The target is a protein of the GNAT acetyltransferase family from Pseudomonadaceae, and the sequence shown may be one domain of it. Enzymes of this family typically move an acetyl group from acetyl-coenzyme A onto an amine.

Target sequence: MTVVYRQAGLADLEVLTGFNAGLQRDQGSPQPLAEAALRQRLADWLSKGDYQAILAERDGRPVGYALYRLEDERIFLRHLYVVPGARRQGLGRAFYRHLQDEVWPAGWPVQLNVLAANSRGQAFWAAMGFETYCLTLRQAR

The binder is a nanobody, a single antibody domain that reaches its target mainly through three loops, CDR1, CDR2 and CDR3. Its residues are numbered straight along the chain, not by an antibody scheme.

Starting binder sequence: QVQLVESGGGLVQAEGSLRLSCLVSGDISSIVLAGWYRQAPGKQREFVARIKLNGRITYADSVRGRFTISKDNSKKTLYLQMGSLQPEDTAVYYCRLVTRNTYWGQGTQVTVSS

The site on the target is mixed in character. Asp72 and Glu73 supply negative charge, with Arg69 and Leu70 beside them in a strand. Gln52 and the loop from Gly49 to Tyr51 form a polar edge, while Trp104, Pro105 and Trp108 add greasy surface next to the short helical stretch Gln100 to Val103.

In the starting pose, binder Val32 and Leu33 in CDR1 rest against target Leu70, Pro105 and Trp108. In CDR2, Arg50 and Lys52 pair with Asp72, Arg56 pairs with Asp50, Leu53 lies against Gln52, and Asn54 hydrogen-bonds to the backbone of Gly49. In CDR3, Arg96 pairs with Glu73, Val98 meets Pro105, and Arg100 reaches the backbone of Asp101 and Trp104. Structures and binding changes alike are a model's predictions; none of them has been observed in an experiment.

The first variant joins two swaps, L33P in CDR1 and R100K in CDR3. The pair is computed to be unfavorable, and the starting design stays the incumbent. Leu33 had covered target Trp108, and the side chain of Arg100 had held backbone groups of Asp101 and Trp104; the model finds no dependable placement for the variant. Lysine keeps the positive charge but has fewer groups for hydrogen bonding, which may contribute, though the two swaps cannot be separated.

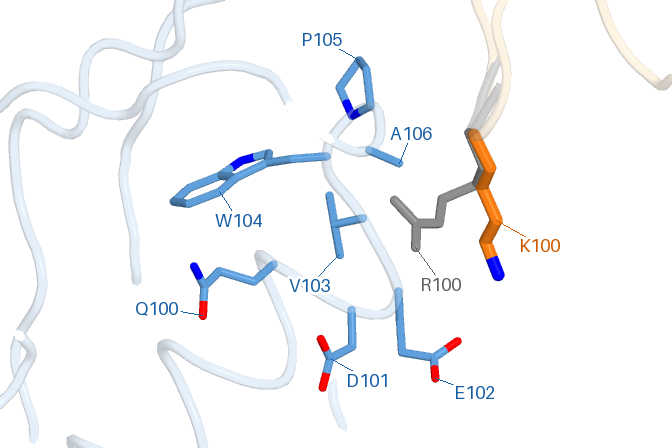
R100K laid onto the earlier design's pose, with the old side chain in gray, the new one in orange and target residues Gln100 to Ala106 in blue. The close-ups each come from a single predicted structure, whose polar contacts are dashed; a bond that most other predictions lack is treated as absent in the text.

The next variant carries L53N, in CDR2. Predicted binding is weaker, so the incumbent is kept. Leu53 had rested against target Gln52, and with asparagine the pose is no longer reliable. Asparagine is smaller and less greasy than leucine, so lost packing is a plausible cause in this background.

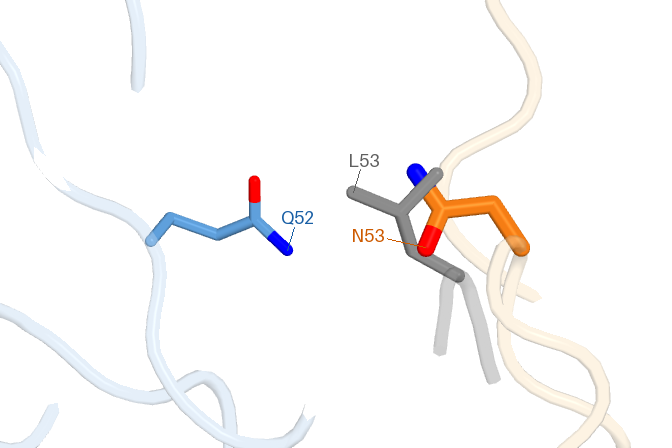
L53N in CDR2, drawn with target residue Gln52.

K52E reverses a charge in the same loop. This swap is predicted to be very helpful, and it becomes part of the new incumbent. The contacts do not readily explain why: Lys52 gives up its salt bridge with target Asp72, Arg50 loses its own, and Leu33 leaves Trp108. In return, Glu52 packs against Leu70, Asn54 reaches Gln52, and Arg100 adds a hydrogen bond to the backbone of Gln100. Arg56 now lies near target Arg69, a like charge that would not be expected to help.

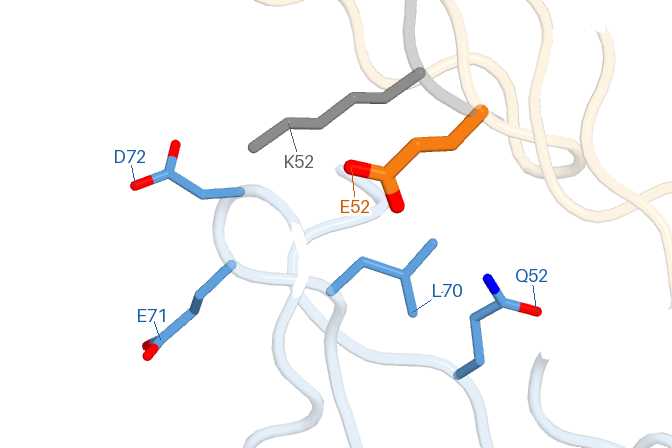
K52E in CDR2, drawn with target residues Gln52, Leu70, Glu71 and Asp72.

R56S shortens another CDR2 side chain. It is computed to be strongly unfavorable, and the incumbent stands. The only contact listed for Arg56 here is its closeness to target Arg69, and relieving that repulsion might have been expected to help. Instead the predicted placement breaks down. Serine is far shorter and uncharged, so it probably cannot replace what arginine provides, but the contacts do not show what that is.

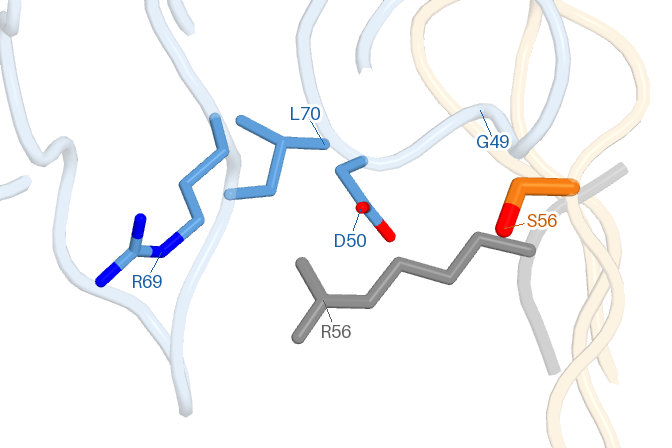
R56S in CDR2, drawn with target residues Gly49, Asp50, Arg69 and Leu70.

V98A trims a side chain in CDR3. Predicted binding is much weaker, and the incumbent is unchanged. Val98 had packed against target Pro105; with alanine, the binder has no settled pose. The likely reason is size, since alanine offers less greasy surface to the proline.

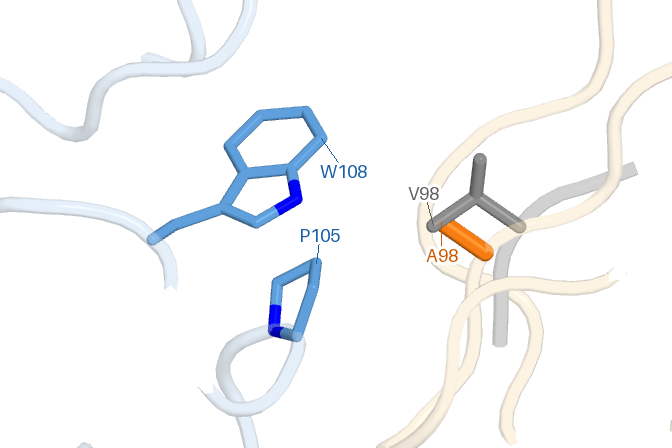
V98A in CDR3, drawn with target residues Pro105 and Trp108.

Another variant combines V32A in CDR1 with E52R in CDR2. Together they are predicted to be very harmful, and neither is carried forward. Val32 had touched target Leu70 and Pro105, while Glu52 had packed on Leu70; both contacts vanish along with a trustworthy pose. Alanine has less surface to offer, and arginine restores a positive charge at position 52, but the loss cannot be divided between them.

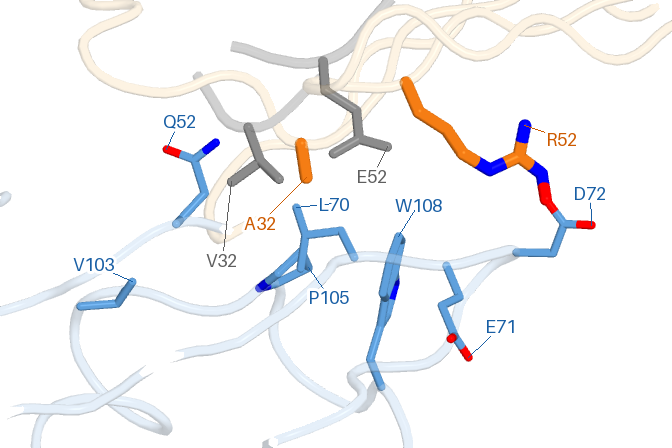
V32A and E52R, drawn with target residues Gln52, Leu70, Glu71, Asp72, Val103, Pro105 and Trp108.

A34M, in CDR1, is tried with E52K, which returns position 52 to its original lysine. The combination is computed to be strongly unfavorable, leaving the incumbent in place. Ala34 had no steady contact with the target, whereas Glu52 had packed on Leu70. Because exchanging lysine for glutamate was a large predicted gain by itself, undoing it may account for much of the loss; the effect of A34M stays hidden.

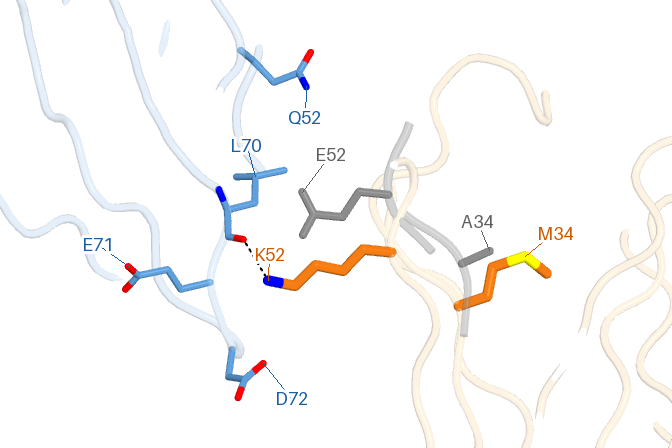
A34M and E52K, drawn with target residues Gln52, Leu70, Glu71 and Asp72.

R96P changes the start of CDR3. Predicted binding is far weaker, and the swap is dropped. Arg96 had formed a salt bridge with target Glu73, and the model can no longer place the variant with assurance. Proline has no charge to offer an acidic partner, which probably matters.

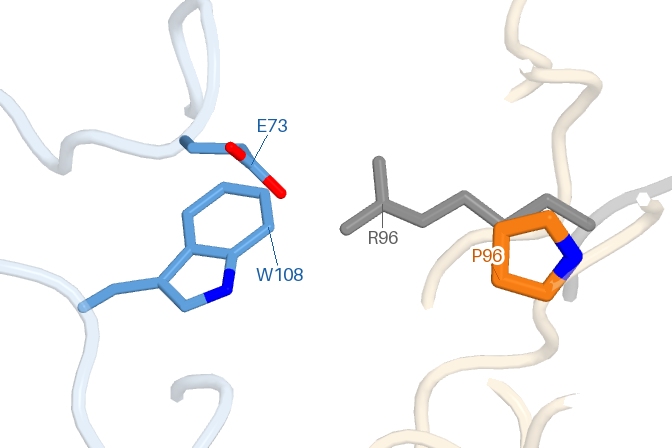
R96P in CDR3, drawn with target residues Glu73 and Trp108.

T102D places an acid late in CDR3. The swap is predicted to be helpful, and the incumbent now includes it. Neither threonine nor aspartate steadily touches the target, so the direct contacts give no reason for the gain.

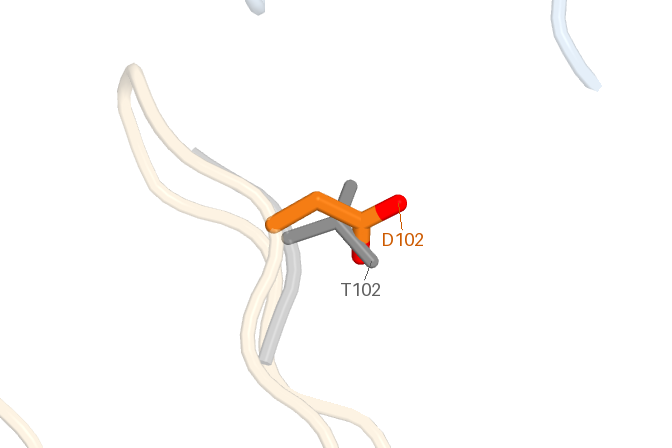
T102D in CDR3, where no target residue is close enough to be drawn.

Two CDR2 swaps come next, E52Y and R56K. As a pair they are computed to be strongly unfavorable, and the incumbent remains. Glu52 had packed on target Leu70, and Arg56, though near Arg69, had also hydrogen-bonded to the backbone of Leu70. Neither replacement is placed reliably. Tyrosine is bulky and lacks glutamate's charge, while lysine keeps arginine's charge with fewer hydrogen-bonding groups; either change could be at fault.

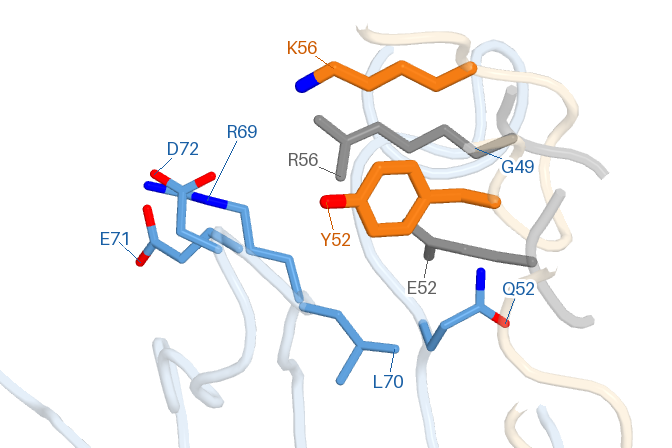
E52Y and R56K in CDR2, drawn with target residues Gly49, Gln52, Arg69, Leu70, Glu71 and Asp72.

E52Y returns, this time with R100Q in CDR3. Predicted binding is again much weaker, and the incumbent holds. Arg100 had been reaching the backbone of target Gln100, Asp101 and Trp104, while its own backbone bonded to that of Ala106. Glutamine is shorter and uncharged, so it may not span the same groups, but E52Y clouds the comparison.

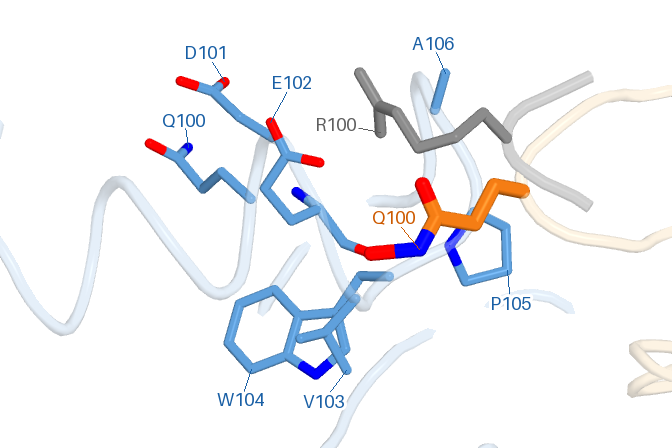
R100Q in CDR3, drawn with target residues Gln100 to Ala106.

L53R and N54P alter neighboring residues in CDR2. The pair is predicted to be very harmful, and the incumbent is retained. Here a pose survives, but it is rearranged. Arg53 only grazes target Leu70, and Pro54 packs on Gly49 without the hydrogen bond that Asn54 had made to its backbone. Arg50 regains a salt bridge with Asp72, yet Val32 loses Pro105 and Glu52 loses Leu70. Proline's side chain cannot hydrogen-bond, a likely part of the cost, though L53R may share it.

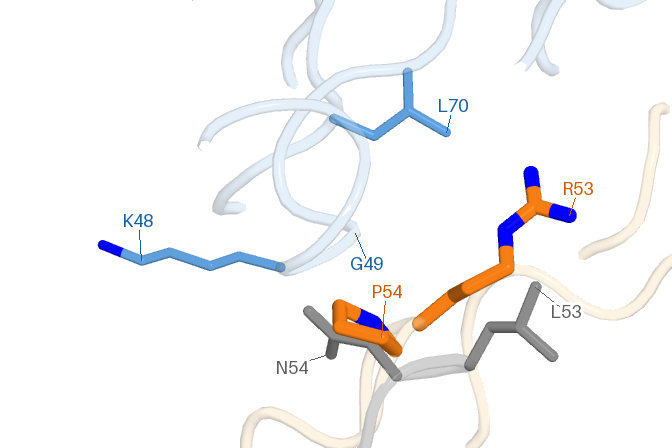
L53R and N54P, with the old binder laid onto the new pose and target residues Lys48, Gly49 and Leu70 drawn.

E52N in CDR2 is paired with R100M in CDR3. The combination is computed to be strongly unfavorable, and the incumbent keeps its place. The packing of Glu52 on target Leu70 and the backbone hydrogen bonds of the Arg100 side chain are both lost with the pose. Asparagine lacks glutamate's charge, and methionine cannot form arginine's hydrogen bonds, so both swaps are suspect.

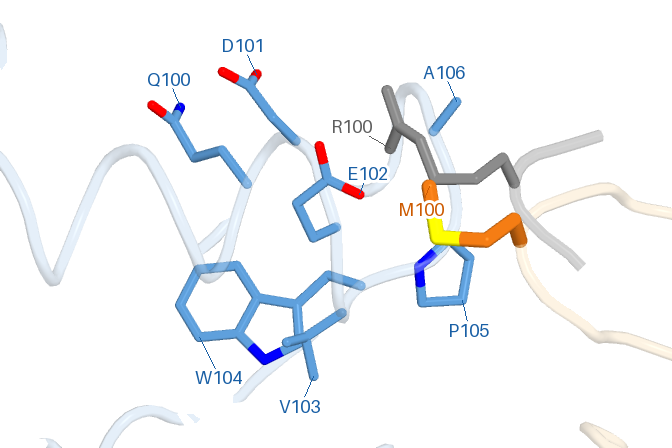
R100M in CDR3, drawn with target residues Gln100 to Ala106.

R96K is a gentler change at the start of CDR3, one positive side chain for another. Even so, predicted binding is much weaker, and the incumbent is not replaced. The salt bridge from Arg96 to target Glu73 is not recovered in any dependable pose. Since lysine keeps the charge, charge alone seems not to be enough; arginine's larger, flatter end group may matter.

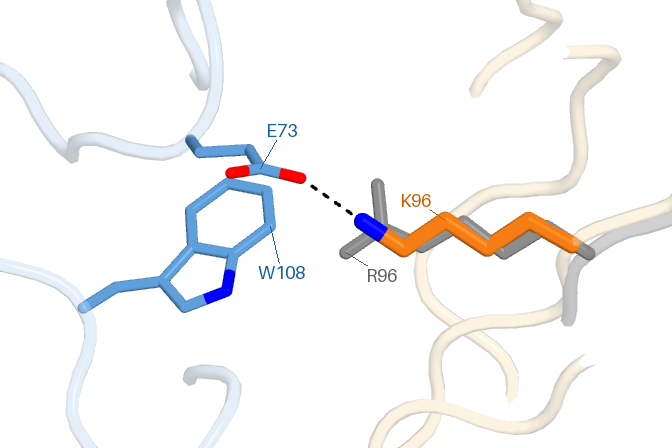
R96K in CDR3, drawn with target residues Glu73 and Trp108.

A34M appears again, now with G55N in CDR2. Together they are predicted to be helpful, and both enter the incumbent. None of the residues involved, old or new, has a steady contact with the target. The contacts therefore leave the gain unexplained, and it cannot be assigned to either swap.

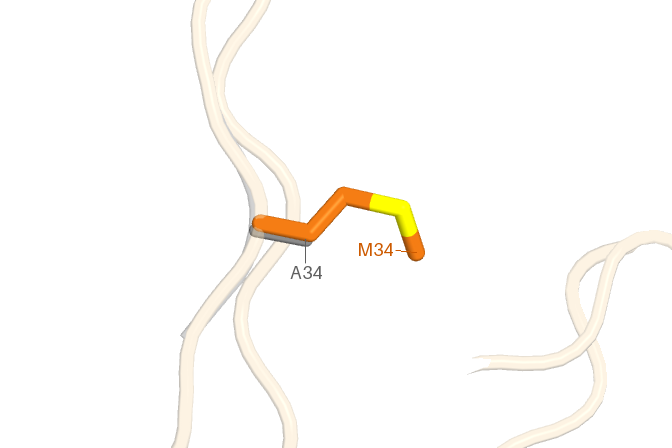
A34M in CDR1, where no target residue is close enough to be drawn.

L53N is also revisited, alongside N101L in CDR3. Predicted binding is stronger, and both swaps are adopted. Leu53 had made only slight contact with target Gln7 and Gln52, whereas Asn53 hydrogen-bonds to Gln52. A polar side chain plausibly suits that polar neighbor, but L53N alone was unfavorable in the original background, so its value seems to depend on context. Leu101 has no steady target contact, and its share is unknown.

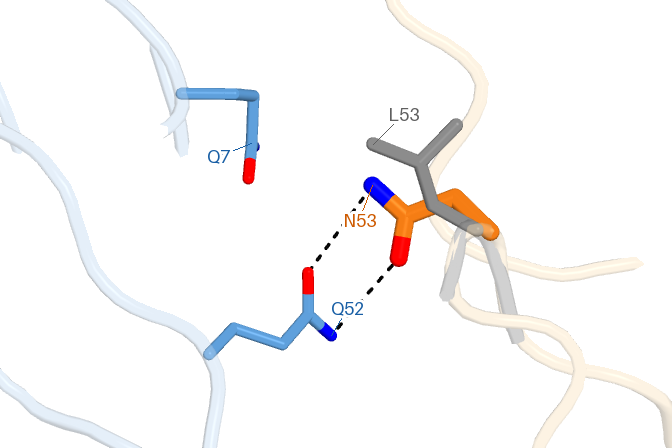
L53N in CDR2, drawn with target residues Gln7 and Gln52.

This last variant is the best design overall, predicted to bind far more strongly than the start. It carries A34M, K52E, L53N, G55N, N101L and T102D.

Final binder sequence: QVQLVESGGGLVQAEGSLRLSCLVSGDISSIVLMGWYRQAPGKQREFVARIENNNRITYADSVRGRFTISKDNSKKTLYLQMGSLQPEDTAVYYCRLVTRLDYWGQGTQVTVSS

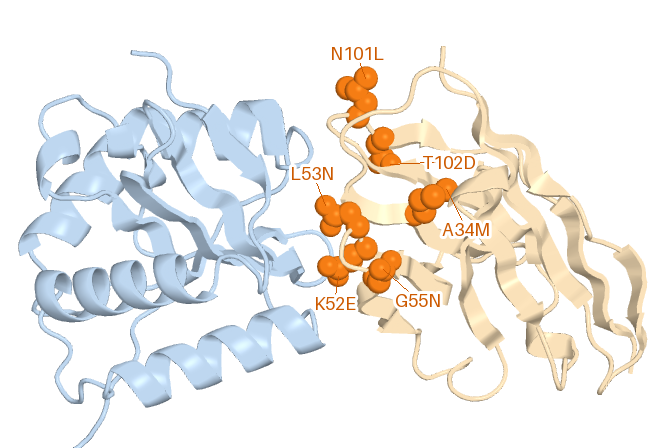
The whole final complex, with the target in pale blue, the binder in pale orange and the side chains that differ from the start as orange spheres.

For this target, the predictions favor a binder that keeps arginine at 96, facing Glu73: both proline and lysine are strongly unfavorable there on their own. They favor valine at 98 against Pro105, where trimming to alanine is costly, and arginine at 56, where serine fails alone and lysine fails in company. Glutamate at 52 is the clearest gain. Lysine is much worse there, and arginine, tyrosine and asparagine appear only in losing pairs, so a positive charge aimed at Asp72 is not a safe guide.

Other lessons are less certain. Arginine at 100 suits the exposed backbone from Gln100 to Trp104, and lysine, glutamine and methionine all fare badly, but always beside another swap. Valine at 32 and asparagine at 54 look worth keeping for their contacts with Leu70 and Pro105 and with Gly49, though each was changed only in a pair. Asparagine at 53 can meet Gln52, but it is favored only in the later background. Finally, the gains that include positions 34, 55, 101 and 102 show that residues without steady target contact can still matter to the prediction, for reasons the contacts do not reveal.